Engineer: The target is a DUF2203 domain-containing protein from Actinomycetota: MELFTLDEARAELARLLPVLDEIVRLRADAAELASGDTALGGLPEFKAAQARLDELMESVQQTGAELKGFAPLLVDFRSELDGVPVLLCWLEGDRSLDWYHRADLGFAGRRRL

The starting minibinder is: MTREELVEALVELFKEHAERISYFSPLNALFALLFDKRGKKIRRELKKNGSEERVLKIFLALAVKLRKSGEFDKEKVREEVREALS

The predicted pose of the binder on its target:
């Protein structure tokens, strides 16, 4: 698996932001449709939202970024700081990629870059 | 895949996402079933027996209960999943 430099991850995140924003909007649509009393299997709108979300999430994964969470969105980029494996972390609402955690520690160990 | 194997696969899938459901949002149950790689595989089996919608609704209901209580109850999840598949 190839590692991102910090600059590469930030550039990739900037390119991904419109995709991530669309995921957030479609998540709200899908959640609203799923909470209704109607049969989900017969709802073309739900099927369309699901298919589009799948396409968008696949395009994020194809960049090498890792979707770790959906609500909120949590995106990791595998990297290395001073020889130590880390995950550069973006959480929904972050303006930029400013956080990381060691690969052997979880999200709770996240620190500012 | 046997019925009991499917029950256990669904229980483990829910368990793997339980912390995010409890800490953040029951919407993470939607992610588990629809977009997680293991969830997609399980859904193919659910489509064969016509239970996909029932299982999705049960996952969301269980996720709401988990979010409220903060306590993951594996046996309760198993019971509800088995019911949804019957």
């Amino acid at each position: 698996m190839e590692l991102f430099t910090l600059d590469e991850a930030r550039a990739e995140l900037a390119r991904l932001l419109p995709v991530l924003d669309e995921i957030v909007r479609l998540r709200a649509d899908a959640a609203e449709l799923a909470s209704g009393d109607t049969a989900l299997g017969g709802l073309p709108e739900f099927k369309a939202a699901q298919a589009r979300l799948d396409e968008l999430m696949e395009s994020v994964q194809q960049t090498g970024a890792e979707l770790k969470g959906f609500a909120p969105l949590l995106v990791d980029f595998r990297s290395e700081l001073d020889g130590v494996p880390v995950l550069l972390c973006w959480l929904e609402g972050d303006r930029s990629l400013d956080w990381y955690h060691r690969a052997d520690l979880g999200f709770a160990g996240r620190r500012r870059l | 895949m046997t019925r009991e194997e499917l029950v256990e696969a669904l229980v483990e899938l829910f368990k793997e996402h339980a912390e995010r459901i409890s800490y953040f949002s029951p919407l993470n149950a939607l992610f588990a079933l629809l977009f997680d790689k293991r969830g997609k595989k399980i859904r193919r089996e659910l489509k064969k027996n016509g239970s996909e919608e029932r299982v999705l609704k049960i996952f969301l209901a269980l996720a709401v209960k988990l979010r409220k209580s903060g306590e993951f109850d594996k046996e309760k999840v198993r019971e509800e999943v088995r019911e949804a598949l019957s």

Analyst: All structures and outcomes here are computed predictions, and none is confirmed by experiment.

Engineer: What do Leu27Asp, Lys37Glu and Glu53Leu do to the binder?

Analyst: Leu27 rests on target Ala31 and Ala71, Glu53 hydrogen-bonds to the backbone of target Leu40 and Gly41, and Lys37 has no lasting contact. The mutant is a far better predicted binder and becomes the baseline. Asp27 forms a salt bridge with target Arg27, while Glu37 and Leu53 find no steady partner. The binder shifts, bringing its Leu30 onto target Ala31 and giving up bonds to target Lys68 and Asp54. The new charge pair plausibly helps, though no substitution is isolated.

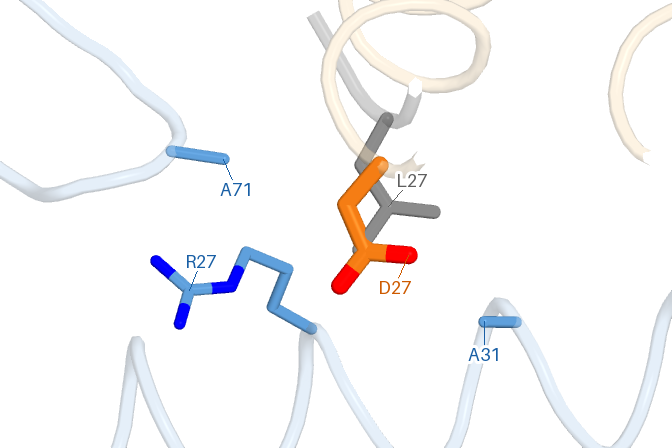
Leu27Asp, with the old side chain gray, the new one orange, and target Arg27, Ala31 and Ala71 blue. Only one of the repeated predictions is pictured each time, with dashes for its possible hydrogen bonds; only those that persist from model to model count as bonds in the text.

Engineer: How about Asn28Tyr with Lys57Leu?

Analyst: Asn28 hydrogen-bonds to the backbone of target Ala71, and Lys57 lies against target Ala34 and Ser35. The pair is computed to be strongly unfavorable, so the baseline stands. No reliable binding arrangement emerges. Tyrosine may be too large to reproduce the small amide's backbone bond.

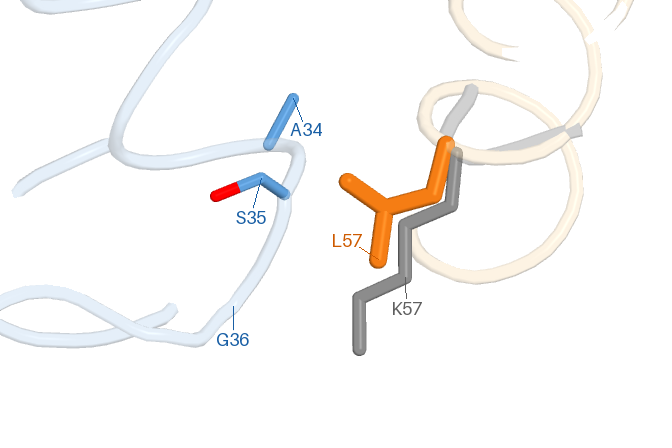
Lys57Leu, laid onto the baseline's pose, beside target Ala34, Ser35 and Gly36.

Engineer: And Leu56Ile with Lys57Arg?

Analyst: Leu56 touches target Ala34 and Phe46, and Lys57 touches target Ala34 and Ser35. This is a better predicted binder, and both substitutions carry forward. Ile56 stays on Phe46, while Arg57 hydrogen-bonds to the backbone of Ala34. Arginine's long reach and multiple donors may suit a carbonyl exposed near the end of a helix, although isoleucine could also contribute.

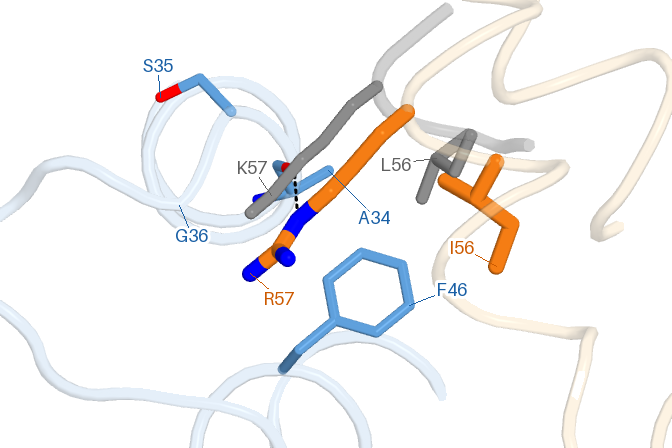
Lys57Arg and Leu56Ile with target Ala34, Ser35, Gly36 and Phe46.

Engineer: What happens with Asn28Asp and Leu34Phe?

Analyst: Asn28 holds the backbone of target Ala71, and Leu34 sits against target Phe46 and Gln50. The result is a much poorer predicted binder and is dropped. Its placement is uncertain, but aspartate's side chain cannot donate a hydrogen bond as asparagine's can, and phenylalanine might crowd the space leucine fills.

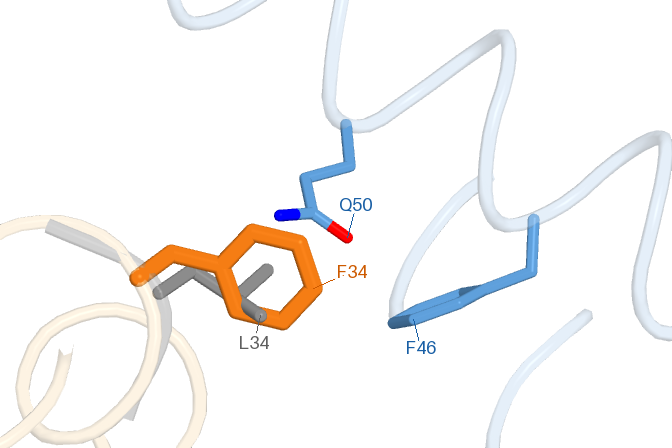
Leu34Phe, laid onto the baseline's pose, beside target Phe46 and Gln50.

Engineer: What about Ser22Glu, Asp27Leu and Lys47Glu?

Analyst: Ser22 has no stable contact, Asp27 pairs with target Arg27, and binder Lys47 lies near the target's own Lys47. Together they are computed to be unfavorable, and none is kept. Leu27 only grazes target Ala71, and neither glutamate engages. Binder Tyr23 and Phe24 gain contacts, but binder Leu30 leaves target Ala30 and Ala31. Losing the salt bridge is the likeliest cost.

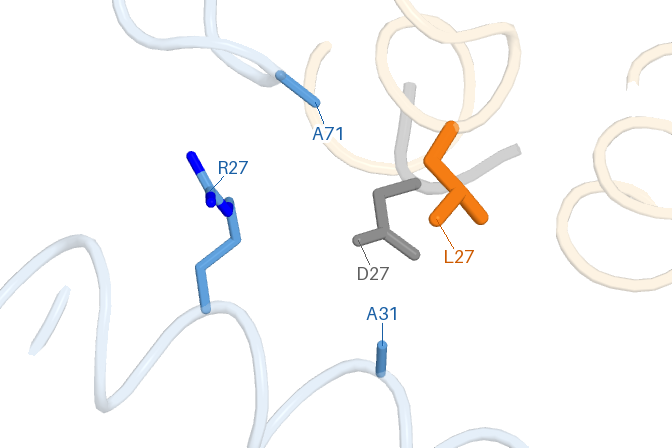
Asp27Leu with target Arg27, Ala31 and Ala71.

Engineer: How do Phe24Ile and Arg57Tyr fare?

Analyst: Phe24 rests on target Pro72, and Arg57 bonds to the backbone of target Ala34. This mutant is a far poorer predicted binder, leaving the baseline unchanged. It has no dependable pose. Aromatic rings stack well on proline, so isoleucine may be a weak replacement, and tyrosine may miss arginine's backbone bond.

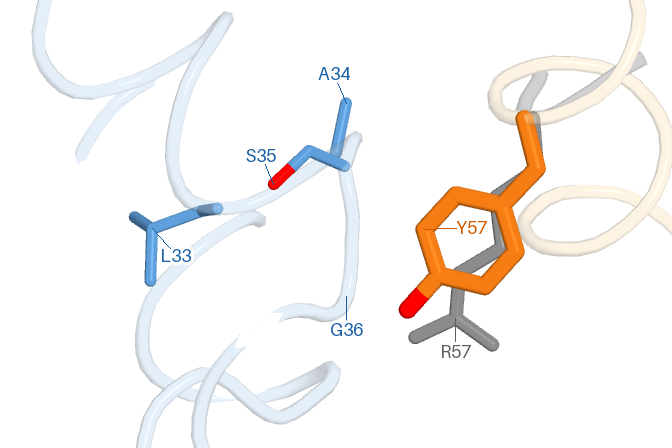
Arg57Tyr with target Leu33, Ala34, Ser35 and Gly36.

Engineer: And Phe35Ile with Asn49Ser?

Analyst: Phe35 nestles among target Leu53, Asp54, Met57 and Phe70, whereas Asn49 has no regular partner. The combination is computed to be highly unfavorable and is discarded. The complex is too uncertain to read contacts from, but the smaller isoleucine probably cannot span the ring's largely hydrophobic patch.

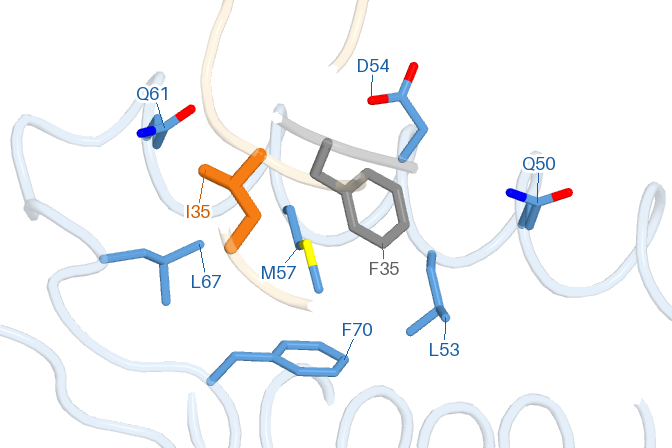
Phe35Ile among target residues including Leu53, Asp54, Met57 and Phe70.

Engineer: What do Leu34Met and Phe35Ser give?

Analyst: Leu34 meets target Phe46 and Gln50, next to the patch Phe35 covers. They give a much poorer predicted binder, so the baseline holds. No clear docking is found. Small, polar serine would likely leave target Met57 and Phe70 uncovered, and methionine's share cannot be separated.

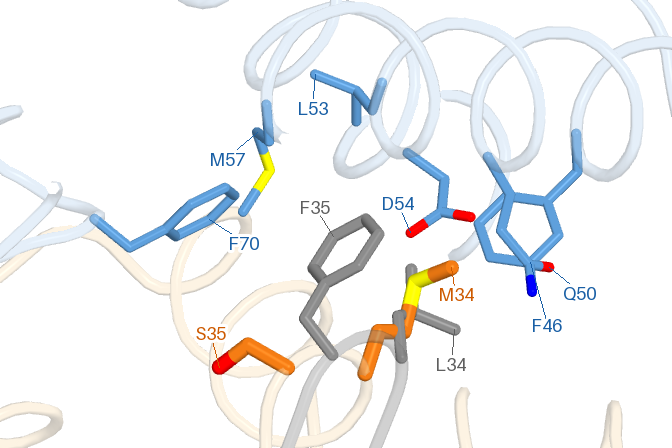
Phe35Ser and Leu34Met, laid onto the baseline's pose, near target Phe46, Gln50, Met57 and Phe70.

Engineer: What about Phe31Leu with Leu60Tyr?

Analyst: Phe31 touches target Met57 and Phe70, while Leu60 just brushes target Ala31, Ala34 and Ser35. The pair is computed to be favorable and joins the baseline. Leu31 retains Phe70, and Tyr60 settles onto the residues leucine only brushed. Binder Leu30 reaches target Phe46, and binder Leu34 and Arg43 gain hydrogen bonds to target Gln50, although binder Arg57 loses its bond to target Ala34. Tyrosine's broad ring may cover those small residues better, and the smaller Leu31 may let its neighbors approach.

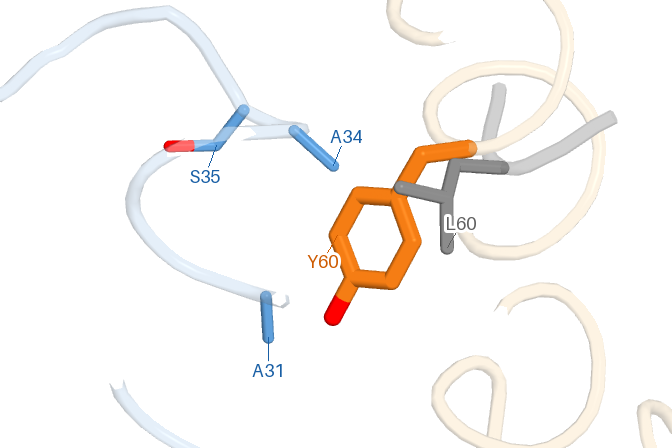
Leu60Tyr with target Ala31, Ala34 and Ser35.

Engineer: How does Ser25Asn with Ala32Ile compare?

Analyst: Ser25, in a binder loop, touches target Ala71, and Ala32, in the second helix, has no persistent target contact. The mutant is a far poorer predicted binder and is set aside. Its position on the target is unresolved. Both substitutions add bulk, which might disturb how the loop and helix sit.

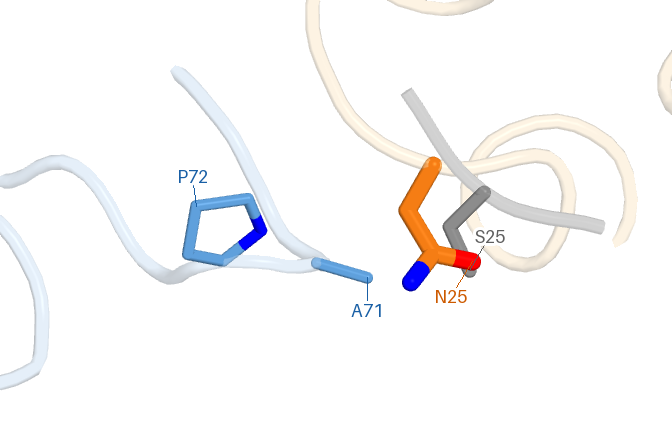
Ser25Asn with target Ala71 and Pro72.

Engineer: And Ser25Tyr, Leu30Tyr and Lys40Tyr?

Analyst: Ser25 meets target Ala71, Leu30 fits among target Ala30, Ala31, Phe46 and Phe70, and Lys40 has no steady partner. These are computed to be very unfavorable and go no further. Without a trustworthy pose the cause is open, but leucine's enclosed site probably has little room for a ring and hydroxyl.

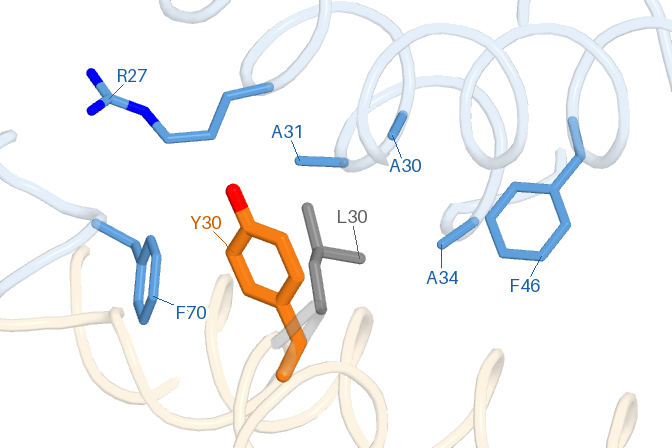
Leu30Tyr among target residues including Ala30, Ala31, Phe46 and Phe70.

Engineer: What does Ser25Asn do alongside Val77Thr?

Analyst: Ser25 lies on target Ala71, and Val77, in the fifth helix, makes no lasting target contact. This is a poorer predicted binder, and the baseline remains. Asn25 still touches Ala71 and Thr77 stays unengaged, while binder Leu53 loses target Leu43. Those contacts offer no clear explanation.

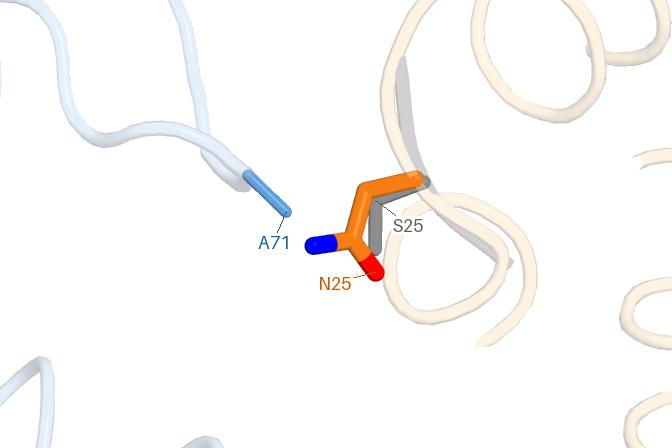
Ser25Asn beside target Ala71.

Engineer: And Ser25Asn with Leu34Ile?

Analyst: Ser25 touches target Ala71, while Leu34 contacts target Phe46 and Gln50, with a backbone hydrogen bond to the latter. The pair is computed to be strongly unfavorable and is not retained. Both positions keep their packing partners, but that bond disappears. Binder Leu30 also slips off target Ala30 and Phe46, and binder Phe35 off target Asp54. Isoleucine branches close to the backbone, which may unsettle this helix.

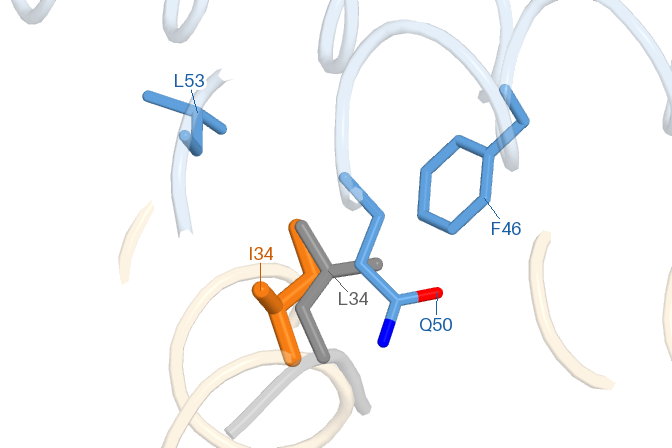
Leu34Ile with target Phe46, Gln50 and Leu53.

Engineer: What about Ala32Ile with Asn49Ser?

Analyst: Neither original residue touches the target consistently. The mutant is a poorer predicted binder, so neither substitution stays. The replacements make no steady contact either, leaving the result unexplained by the interface.

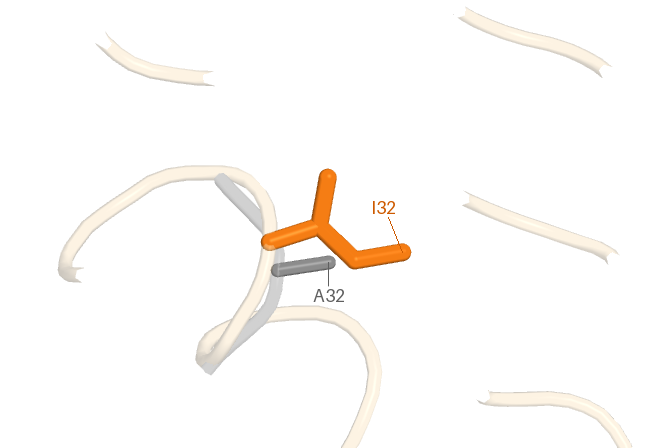
Ala32Ile, with no target residue close enough to draw.

Engineer: How do Phe24Ser, Leu34Asp and Phe35Tyr fare?

Analyst: Phe24 covers target Pro72, Leu34 meets target Phe46 and Gln50, and Phe35 fills the patch around target Met57. The set is computed to be highly unfavorable and is dropped. No convincing pose results. Each substitution makes a hydrophobic contact more polar, and burying aspartate's charge could be especially costly.

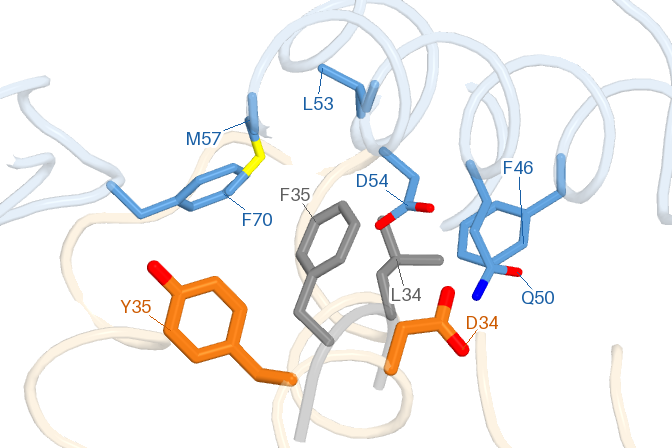
Phe35Tyr and Leu34Asp, laid onto the baseline's pose, near target Phe46, Gln50, Met57 and Phe70.

Engineer: And Asn28His, Leu34Pro and Phe35Tyr?

Analyst: Asn28 bonds to target Ala71, Leu34 to target Gln50, and Phe35 lies against the patch around target Met57. A far poorer predicted binder results, and the baseline is unchanged. Its docking is uncertain. Proline lacks the backbone hydrogen that a helix relies on and may distort this one, though the other substitutions could also hurt.

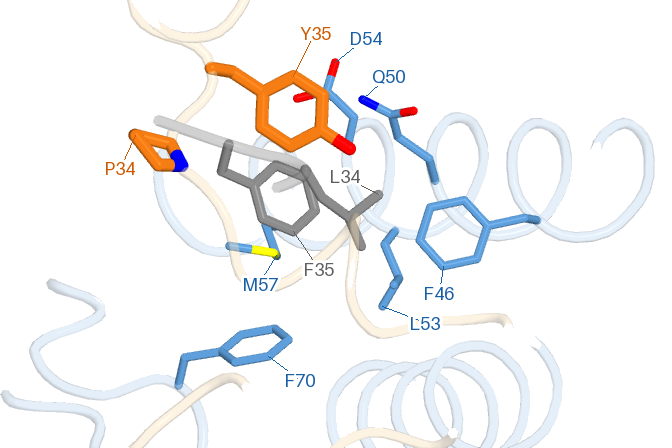
Phe35Tyr and Leu34Pro, laid onto the baseline's pose, near target Phe46, Gln50, Met57 and Phe70.

Engineer: What happens with Glu52Met and Ile56Phe?

Analyst: In the fourth helix, Glu52 touches target Leu43 and forms a salt bridge with target Lys47, while Ile56 contacts target Ala34 and Phe46. The change is computed to be very unfavorable and is discarded. Both new side chains lie on Phe46, but the salt bridge is gone, as are binder Leu30's contact with Phe46 and the hydrogen bonds to target Gln50. The added hydrophobic bulk seems to displace more useful interactions.

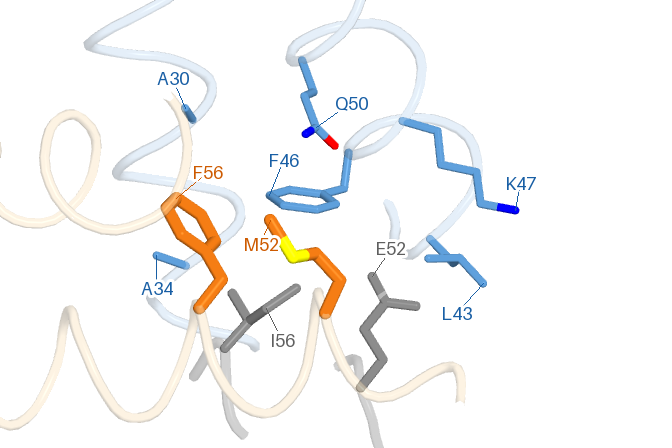
Ile56Phe and Glu52Met near target Ala34, Leu43, Phe46, Lys47 and Gln50.

Engineer: How about Ala32Ile with Leu34Ile?

Analyst: Ala32 has no stable partner, and Leu34 engages target Phe46 and Gln50. This is a much poorer predicted binder, so the baseline stays. Ile32 remains unengaged, while Ile34 still touches Gln50 but loses Phe46 and the backbone bond. Binder Phe35 again leaves target Asp54. Similar losses in both Leu34Ile mutants suggest that leucine's shape matters here.

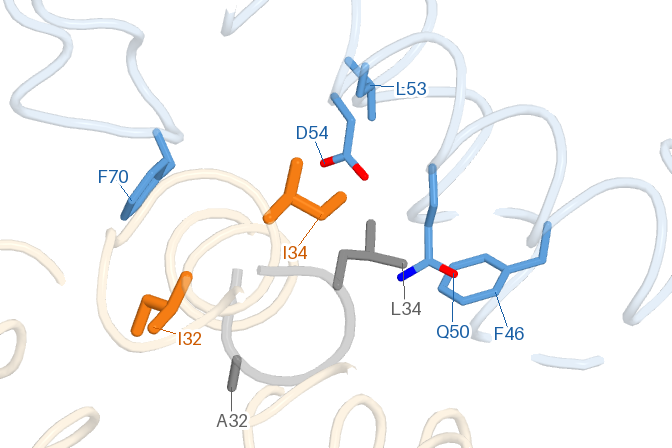
Leu34Ile and Ala32Ile with target Phe46, Gln50, Leu53, Asp54 and Phe70.

Engineer: What does Lys47Glu do alone?

Analyst: Binder Lys47, in the third helix, sits near the like charge of target Lys47. The substitution is computed to be favorable and is kept. Glu47 forms a salt bridge with that lysine, and binder Arg43 gains contact with target Phe46. Turning repulsion into attraction is the likely reason. The same substitution made no such bridge in an earlier baseline alongside Ser22Glu and Asp27Leu, so context appears to matter.

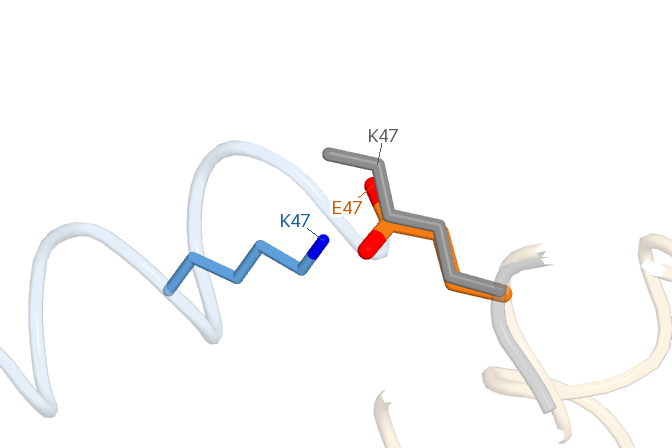
Binder Lys47Glu beside target Lys47.

Engineer: Which design is best overall?

Analyst: The one carrying Leu27Asp, Phe31Leu, Lys37Glu, Lys47Glu, Glu53Leu, Leu56Ile, Lys57Arg and Leu60Tyr. It is a far better predicted binder than the start, with a confidently modelled interface: MTREELVEALVELFKEHAERISYFSPDNALLALLFDERGKKIRRELEKNGSELRVIRIFYALAVKLRKSGEFDKEKVREEVREALS

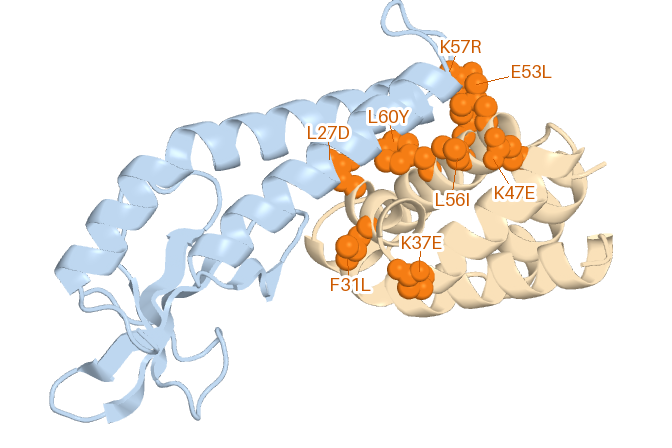
The final complex, with the target pale blue, the binder pale orange and side chains that differ from the start as orange spheres.

Engineer: What does this target want from a binder?

Analyst: The predictions favor a closely fitted hydrophobic face on the binder's second helix, with Leu30, Leu31, Leu34 and Phe35 covering target Phe46, Leu53, Met57 and Phe70. Beside it, the binder's aromatic Phe24, small Ser25 and hydrogen-bonding Asn28 hold the target loop at Ala71 and Pro72. Binder Ile56 and the broad Tyr60 ring cover target Ala34, while binder Arg57 bonds to the backbone of target Leu33 and binder Arg43 to target Gln50.

Around that core, they favor acidic side chains facing positive charges: binder Asp27 for target Arg27, and binder Glu47 and Glu52 for target Lys47. They disfavor mutants that remove those salt bridges, replace binder Asn28, Leu34 or Phe35, or enlarge binder Ser25, Leu30 or Ala32. Those warnings come from combined substitutions, so each position's share remains an inference.